# Antibody Fv design against an Arm DNA-binding domain-containing protein

Target, an Arm DNA-binding domain-containing protein from Pseudomonadota: MLTDKACRQAKGVEKPYKLSDARGLYLYVTPTGFRSWRWKYRFAGKEKRLTFGPYPDITLAKAREQRDDAA

Starting Fv, numbered sequentially along each chain: VH: EVKLVESGGGLVAPGGSLKLSCAASGFTVNDYLMSWVRQTPEKRLEWVAYILAYINVAYYPDTVKGRFTISRDNAKNTLYLQMSSLKSEDTAIYYCIRRRGSNVYWGQGTTLTVSS VL: DVLMTQTPLSLPVSLGDQASISCRSSQTLYNEDFGYQIEWYLQKPGQSPKLLIYRVSNRASGVPDRFSGSGSGTDFTLKISRVEAEDLGVYYCFQRSVELRTFGGGTKLEIK

Predicted complex (target, then binder):
């Protein structure tokens, strides 16, 4: 499970990376340090992905709400 | 007190356009998943659109995709449904709905009739 | 699309009877993260629908305990243990397990 501290402290590195929460939600971090929420889910056996919005405008709590509403 | 008040329904000829409004009070529209659901004269319920909280990502069934657009105006705290290329099958009561998880609130509805 | 088939379409009862309404989906609705996102609604005459049951079996706030939901896979059931006059109306099942949400066709609960 992700924490607010981990989201706030996430920094850009050479390659983009992700910080996983739960139930398919993760924070995507670009090399420039841009952070955005993505949600990975399965439909009809296929993996799909949604982008929820930028951190910190969308907080961890708000992103979790979006995931649960979209489910 | 949470309120959802739909308006803008009426009588429209086939092929016409109409924009429904849902004025919200007691909460901020942008903070919730918002939906439109319609009820046909045969009493069937059909989901027709939803828009995610905080971002302009929307979903539609194939029956209305390309003809209907859900949107919101945060300054007016209002949800919209823009409808075009209307067909007789679109005749229904249109409900505005607020969702937060399993907490669901329905408006009272506004009626669209598509007839010659 | 996921088809939700409700039976019966009309359910005449006497007050105090038990009522049972079935909803069947055209495919399994299980999600490993969220389980089954099945909801039941009651629409009384002249009103908008109101949520009764969420996630198959959880009663919404203020819903009497004579209402119960159950099911898994493709088969879901709403039961009313003792029908009261305020329970009359049209019942709908609803799935939001996939992005394309769908309702059942409705079951009218009415007095014999």
């Amino acid at each position: 499970m992700l924490t607010d501290k981990a989201c706030r402290q996430a920094k850009g590195v050479e390659k983009p990376y992700k910080l996983s929460d739960a139930r398919g939600l993760y924070l995507y971090v670009t090399p420039t340090g841009f952070r955005s929420w993505r949600w990975k889910y399965r439909f009809a056996g296929k993996e799909k992905r949604l982008t929820f919005g930028p951190y910190p405008d969308i907080t961890l709590a708000k992103a979790r709400e979006q995931r649960d509403d979209a489910a | 007190e949470v309120k959802l008040v739909e308006s803008g329904g009426g009588l429209v000829a086939p092929g016409g356009s109409l924009k429904l409004s849902c004025a919200a009070s007691g909460f901020t529209v942008n903070d919730y998943l918002m939906s439109w659901v319609r009820q046909t004269p045969e009493k069937r319920l059909e989901w027709v659109a939803y828009i995610l909280a905080y971002i302009n990502v929307a979903y539609y069934p194939d029956t209305v995709k390309g003809r209907f657009t859900i949107s919101r105006d945060n300054a007016k705290n209002t949800l919209y449904l823009q409808m075009s290329s209307l067909k007789s099958e679109d005749t229904a009561i249109y409900y505005c709905i607020r969702r937060r998880g399993s907490n669901v609130y329905w408006g009272q509805g506004t009626t669209l009739t598509v007839s010659s | 699309d996921v088809l939700m088939t409700q039976t019966p379409l009309s359910l005449p009862v006497s007050l105090g009877d038990q009522a049972s309404i079935s909803c069947r989906s055209s495919q399994t609705l299980y999600n490993e993260d969220f389980g089954y996102q099945i909801e039941w609604y009651l629409q009384k005459p002249g009103q908008s629908p109101k949520l009764l049951i969420y996630r198959v079996s959880n009663r919404a706030s203020g819903v009497p305990d004579r209402f119960s939901g159950s099911g898994s896979g493709t088969d879901f059931t709403l039961k009313i243990s003792r029908v009261e006059a305020e329970d009359l109306g049209v019942y709908y099942c609803f799935q939001r397990s996939v992005e394309l949400r769908t309702f059942g066709g409705g079951t009218k609960l009415e007095i014999k």

All structures and binding effects described here are computed predictions rather than measurements.

## 1. VH L33→R + VL E99→K + VL R101→Q

In the starting design, VH L33 rests against target D69, VL E99 hydrogen-bonds to target Y41, and VL R101 bonds to the backbone of target A70. Mutating all three leaves the predicted hold on the target far looser. No reliable pose emerges, so the loss cannot be traced to any one mutation.

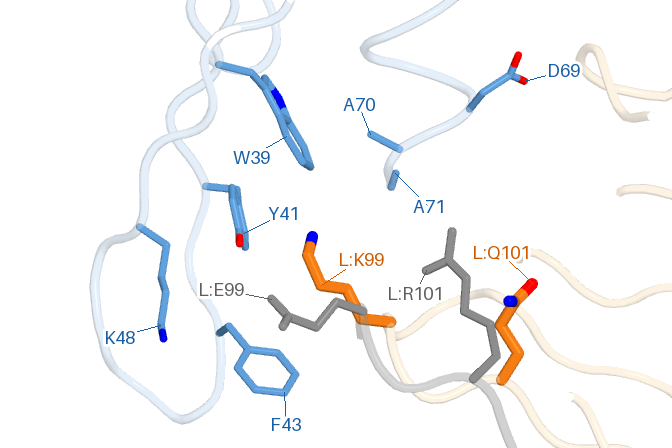
VL E99→K + VL R101→Q near target Y41, F43, K48 and A70, with old side chains in gray, new ones in orange and target residues in blue. These views use one predicted model apiece and draw its polar contacts as dashes; some don't hold up in repeat predictions, and the text doesn't count them.

## 2. VH Y54→N + VH R100→Y + VL R96→L

VH Y54 lies against target I58, K62 and Q66, VH R100 forms salt bridges with target E65 and D69, and VL R96 bonds to the target backbone at D69 and A71. These mutations make predicted binding much weaker. The mutant cannot be placed with confidence. Removing two positive charges beside an acidic helix may contribute.

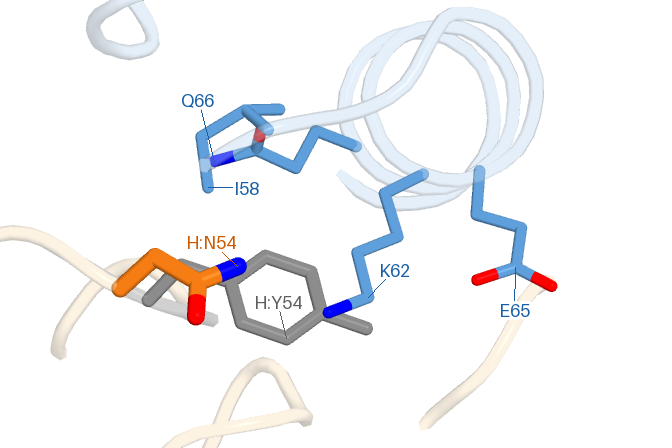
VH Y54→N, overlaid on the earlier pose, beside target I58, K62 and Q66.

## 3. VL F34→K

VL F34 sits among target R23, W39, R67 and A71. For the lysine mutant, the interface is predicted to bind far worse. Its pose is uncertain, but the chemistry suggests a reason: a ring can lie against tryptophan and the flat faces of arginines, whereas lysine brings a positive charge close to two others.

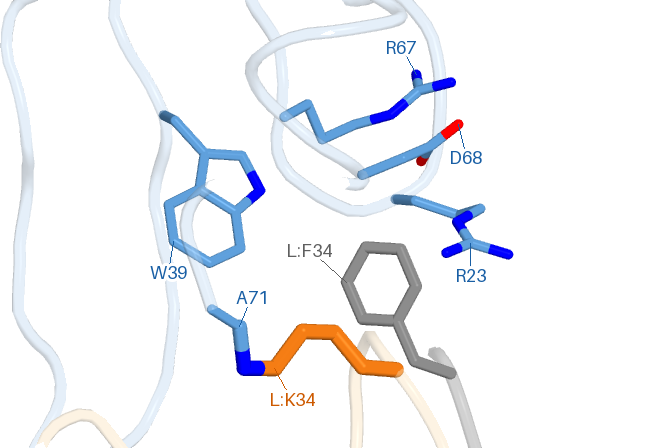
VL F34→K among target R23, W39, R67 and A71.

## 4. VH Y54→G + VH R100→F + VL F34→Y

VH Y54 covers the patch around target I58, VH R100 pairs with target E65 and D69, and VL F34 fills the site by target W39. With these mutations, the modelled association seems to deteriorate sharply. There is no dependable structure to inspect, though losing both a ring and the salt bridges is probably costly.

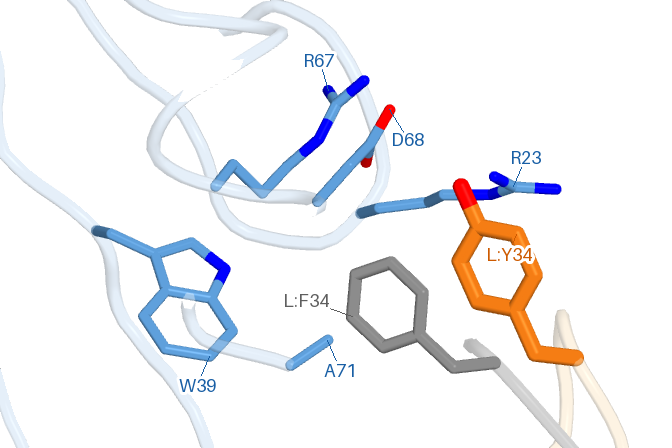
VL F34→Y, superimposed on the earlier pose, near target R23, W39 and D68.

## 5. VH R100→Y + VL F34→T + VL V98→W

VL V98 touches target F43, while VH R100 and VL F34 engage the target's acidic pair and W39 site, respectively. When it comes to this mutant, predicted binding gets much worse. No clear binding mode appears. Tyrosine cannot replace the arginine's charge and threonine may be too small to replace a ring, but neither effect is isolated.

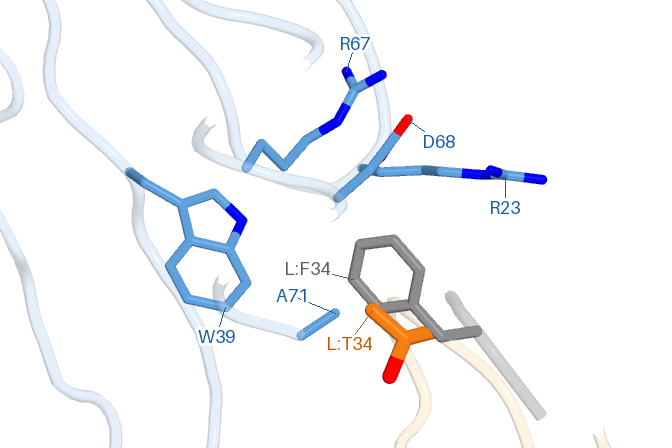
VL F34→T, placed on the earlier pose, among target R23, W39 and R67.

## 6. VL R101→H

VL R101 hydrogen-bonds to the backbone of target A70. If you put histidine here, predicted binding goes down. The new contacts are unresolved; the shorter, mostly neutral side chain may fail to reach the backbone, with no other mutation to compensate.

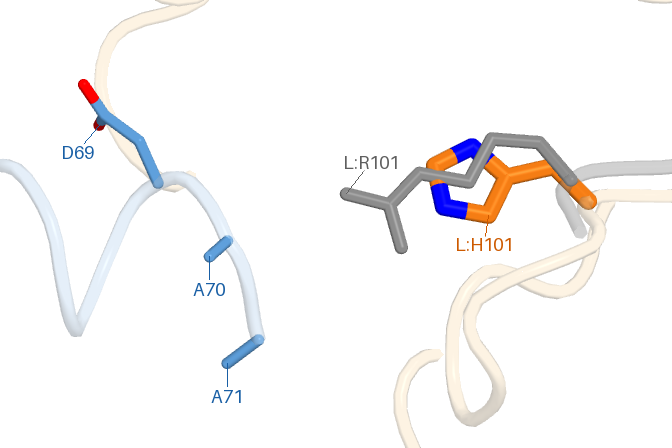
VL R101→H beside target D69, A70 and A71.

## 7. VL E99→R

VL E99 hydrogen-bonds to target Y41. Arginine leaves the predicted hold tighter than that of the starting design, and this mutant becomes the current lead.

VL R99 lies against target Y41 and F43, so the gain plausibly comes from its long side chain covering aromatic surface. It comes despite the loss of bonds from VL R96 to the backbone of target A71 and from VL R101 to that of target A70.

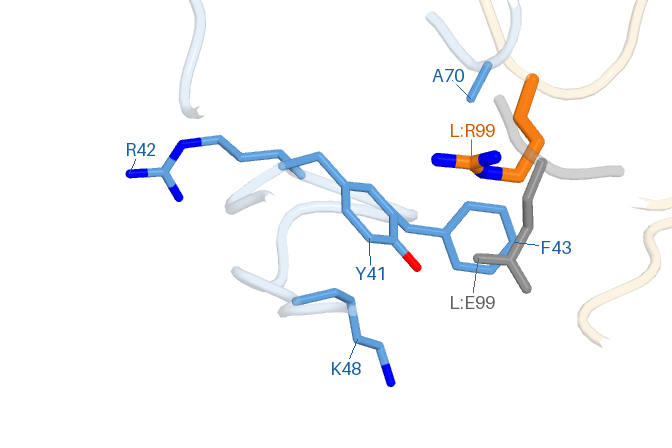
VL E99→R near target Y41, F43 and K48.

## 8. VH L52→I + VH Y54→M + VL R99→A

In the current lead, VH L52 touches target A70, VH Y54 meets target I58 and Q66, and VL R99 covers target Y41 and F43. The combination makes computed binding weaker.

Both VH replacements keep their partners, while VL A99 retains only target F43. Reduced aromatic packing may explain the loss, which new backbone bonds elsewhere do not offset. VH R100 also ends up near the like charge of target K62.

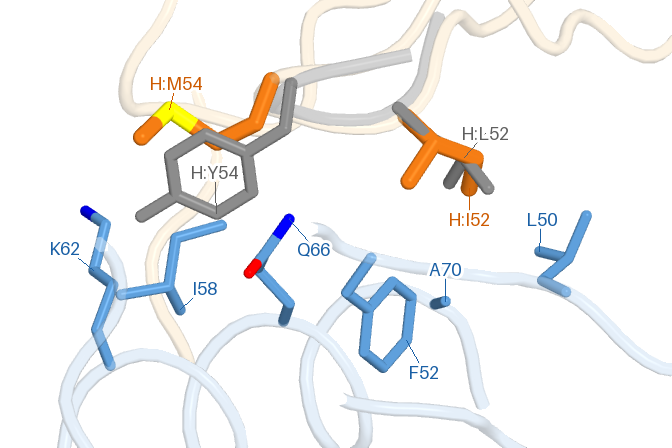
VH Y54→M + VH L52→I near target I58, Q66 and A70.

## 9. VH Y54→F + VH R100→W + VL R101→P

VH Y54 contacts target I58 and Q66, VH R100 bridges to target E65 and D69, and VL R101 now bonds to the target backbone at D69 and A71. This mutant's interface is expected to bind far worse. Its geometry is unreliable, but all three mutations strip away polar groups, and proline may also distort CDR-L3.

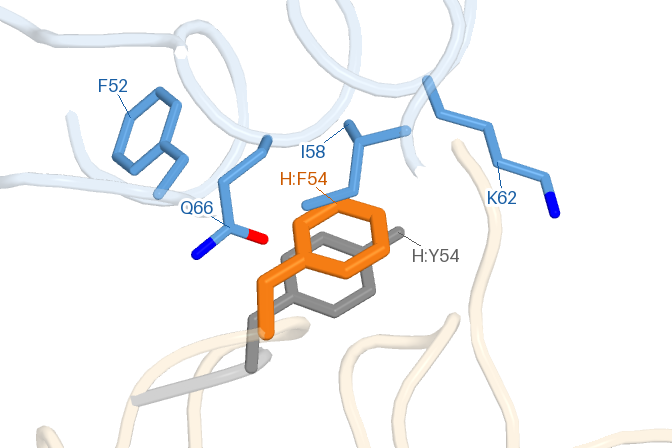
VH Y54→F beside target F52, I58, K62 and Q66.

## 10. VH L33→Y + VH L52→K + VL R99→D

VH L33 and VH L52 rest on target D69 and A70, respectively, and VL R99 on target Y41 and F43. With these mutations, the predicted association seems to deteriorate severely. No trustworthy pose results. Burying a lysine could be costly, and aspartate may be too short to cover the target's rings.

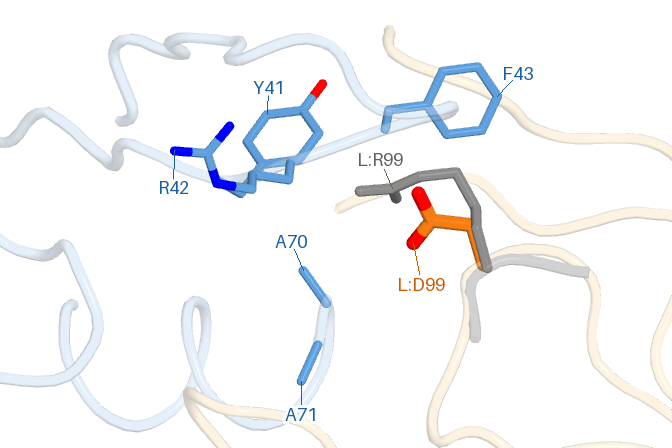
VL R99→D, overlaid on the earlier pose, near target Y41, R42 and F43.

## 11. VH V57→I + VH R100→K + VH G101→H

VH V57 touches target L50, VH R100 pairs with target E65 and D69, and the backbone of VH G101 bonds to target D69. For this trio, predicted binding gets far worse. The complex is too uncertain to show why. Lysine preserves the charge, so arginine's shape or the room left by glycine may matter.

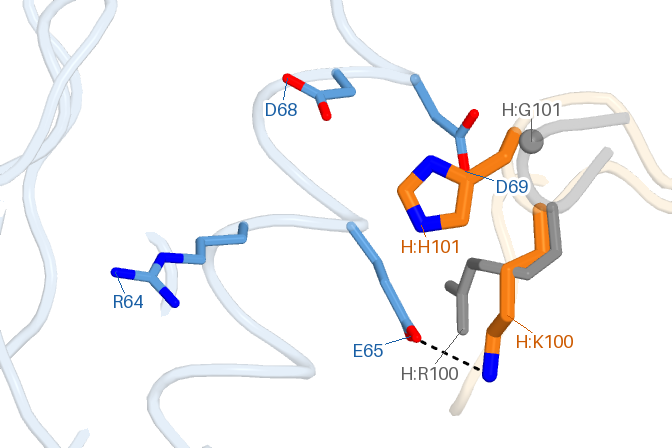
VH R100→K + VH G101→H facing target E65, D68 and D69.

## 12. VL R96→K + VL S97→D + VL R101→I

VL R96 bonds to the target backbone at D69, and VL R101 at D69 and A71, while VL S97 has no consistent partner. If you make these mutations, predicted binding goes up substantially, and all three carry forward into the current lead.

VL K96 bonds to the backbone of target D68 and A71, VL D97 grazes target A71, and VL I101 makes no lasting contact. VL Q37 gains a bond to the backbone of target A71, and VL V98 settles against target W39 and Y41. The benefit may come from CDR-L3 seating better as a whole, and no single mutation can take the credit.

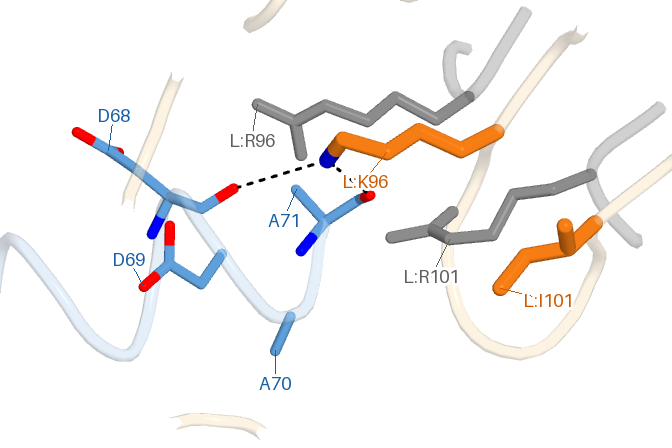
VL R96→K + VL R101→I beside target D68, D69, A70 and A71.

## 13. VH L33→A + VL F34→Y + VL R99→K

VH L33 touches target D69, VL F34 sits among target R23, R67, D68 and A71, and VL R99 engages target Y41 and F43. The mutations leave the modelled hold far looser than the current lead's.

The pose shifts: VH A33 only brushes target D69, VL K99 has no stable contact, and VH G101 loses its bond to target D69. VL Y34 gains a hydrogen bond to target D68 but leaves target R67. Lost packing probably outweighs the new contacts.

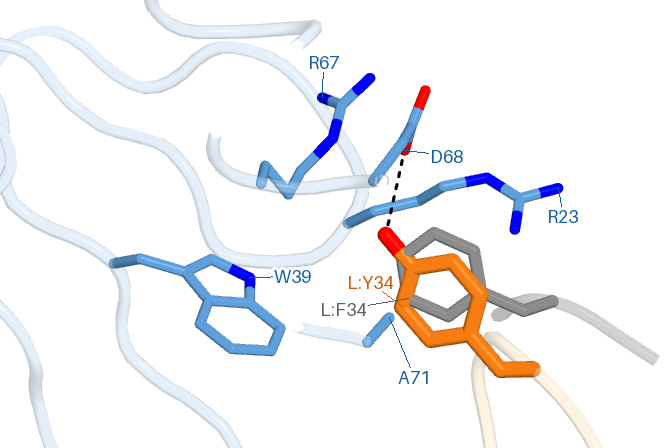
VL F34→Y among target R23, R67, D68 and A71.

## 14. VH D31→E + VL R99→E + VL I101→R

VL R99 bonds to target Y41 and lies against target Y41 and F43; neither VH D31 nor VL I101 has a regular partner. These mutations make predicted binding stronger, and the mutant becomes the current lead.

VL E99 keeps the arginine's contacts and adds a salt bridge to target K48. VL R101 bonds to the backbone of target D69 and A70, while VH E31 remains unengaged. Both VL mutations restore starting residues, which suggests that glutamate is better positioned once VL K96 and D97 are present, though its effect is not isolated.

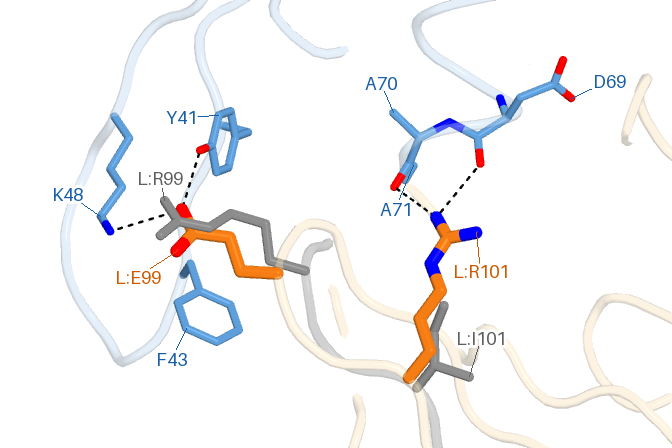
VL R99→E + VL I101→R near target Y41, F43, K48, D69 and A70.

## 15. VH Y54→K

VH Y54 lies against target I58 and K62. The lysine mutant's interface is predicted to bind far worse.

VH K54 still touches target I58 and bonds to the backbone of target D57, but contact with target K62 disappears, as does the salt bridge from VH R100 to target D69. A broad, neutral ring probably suits a site beside a target lysine better than another positive charge does.

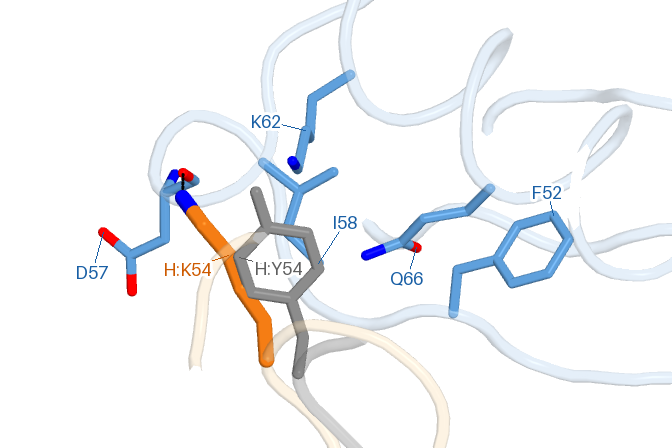
VH Y54→K beside target D57, I58 and K62.

## 16. VH Y50→F + VH L52→W + VL V98→F

VH Y50 skims target A70, VH L52 touches target Q66, and VL V98 rests on target W39 and Y41. With these mutations, the computed association seems to deteriorate greatly.

VH F50 has no consistent contact, but VH W52 spreads over target W39, L50, F52, Q66 and A70, and VL F98 additionally reaches target A71. Meanwhile VL Q37, D97 and E99 lose packing against target A71, F43 and K48, respectively. The contacts do not readily explain so large a loss; the bigger rings may displace their neighbours.

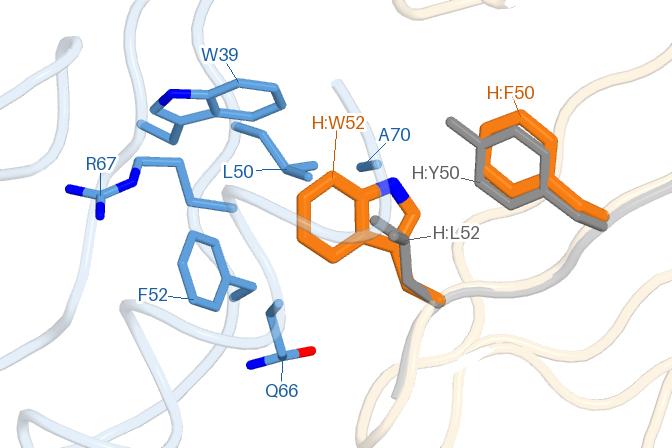
VH L52→W + VH Y50→F near target W39, L50, F52, Q66 and A70.

## 17. VH Y54→N + VL D97→G + VL V98→N

VH Y54 contacts target I58 and K62, VL D97 touches target F43, and VL V98 meets target W39 and Y41. When it comes to this combination, predicted binding gets much worse.

VH N54 hydrogen-bonds to target Q66, but VL G97 scarcely reaches target A71, and VL N98 only grazes target R42 and F43. VH A53 loses its bond to target Q66, and VL F34 leaves target W39. Small or polar residues probably cover these nonpolar surfaces poorly.

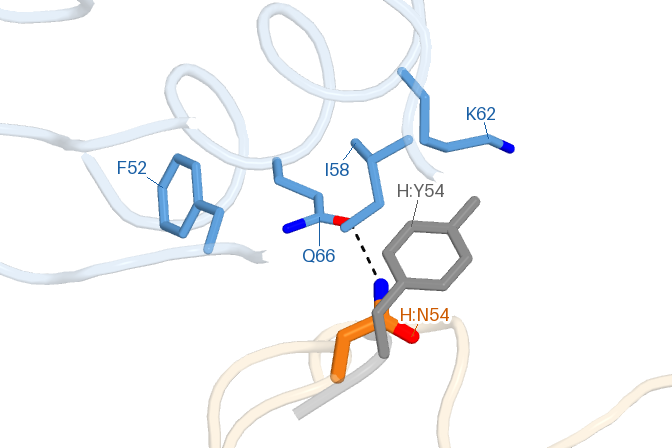
VH Y54→N near target I58, K62 and Q66.

## 18. VH Y59→W + VH R99→F + VL D33→P

VH Y59 hydrogen-bonds to target Y41, VH R99 rests on target D69, and VL D33 meets target R23 through packing and a backbone bond. If you make all three mutations, predicted binding stays roughly put, and the current lead is kept.

VH W59 lies against target L50, VH F99 hardly meets target D69, and VL P33 keeps the packing without the bond. Gains elsewhere, such as a bond from VH Y54 to target E65, may balance the lost hydrogen bonds.

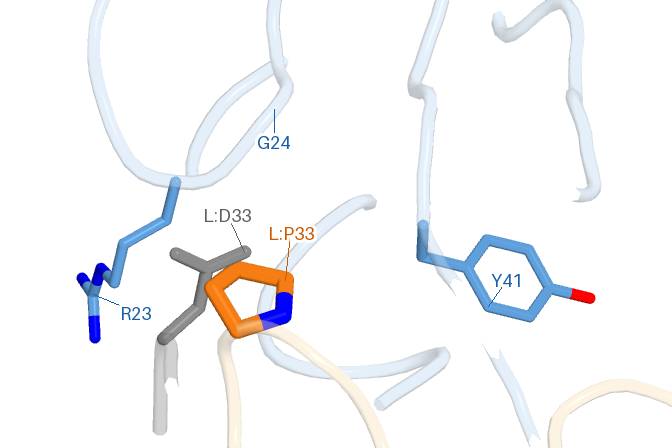
VL D33→P near target R23 and G24.

## The final design and what the target wants

The best design overall is mutant 14, which has a confidently modelled interface and is predicted to bind far better than the start. Its net mutations are VH D31→E + VL R96→K + VL S97→D.

Final sequence: VH: EVKLVESGGGLVAPGGSLKLSCAASGFTVNEYLMSWVRQTPEKRLEWVAYILAYINVAYYPDTVKGRFTISRDNAKNTLYLQMSSLKSEDTAIYYCIRRRGSNVYWGQGTTLTVSS VL: DVLMTQTPLSLPVSLGDQASISCRSSQTLYNEDFGYQIEWYLQKPGQSPKLLIYRVSNRASGVPDRFSGSGSGTDFTLKISRVEAEDLGVYYCFQKDVELRTFGGGTKLEIK

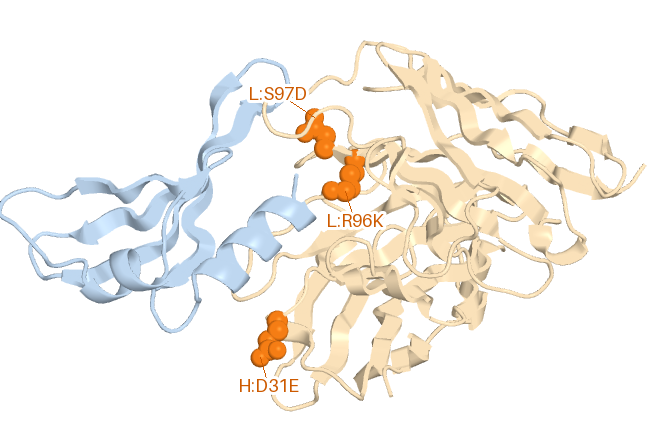
The whole final complex, with the target in pale blue, the binder in pale orange and side chains that differ from the start as orange spheres.

The predictions favor aromatic rings at VL F34, among target R23, W39 and R67, and at VH Y54, against target I58 and K62. Lysine alone at either position causes a large predicted loss.

Along the target's acidic helix, they favor VH R100 for salt bridges to target E65 and D69, supported by VH L33 and the backbone of VH G101, although this evidence comes only from combined mutations. The target backbone from D69 to A71 suits long hydrogen-bond donors, here VL K96 and R101.

Target W39, Y41 and F43 appear best served by VL D97, a compact nonpolar VL V98 and a side chain at VL 99 long enough to lie across target Y41 and F43. In the final loop, VL E99 does this and also pairs with target K48.

The predictions argue against positive charges in place of the two rings, and against combinations that replace VH R100, strip away nonpolar packing or put bulky rings at both VH 52 and VL 98.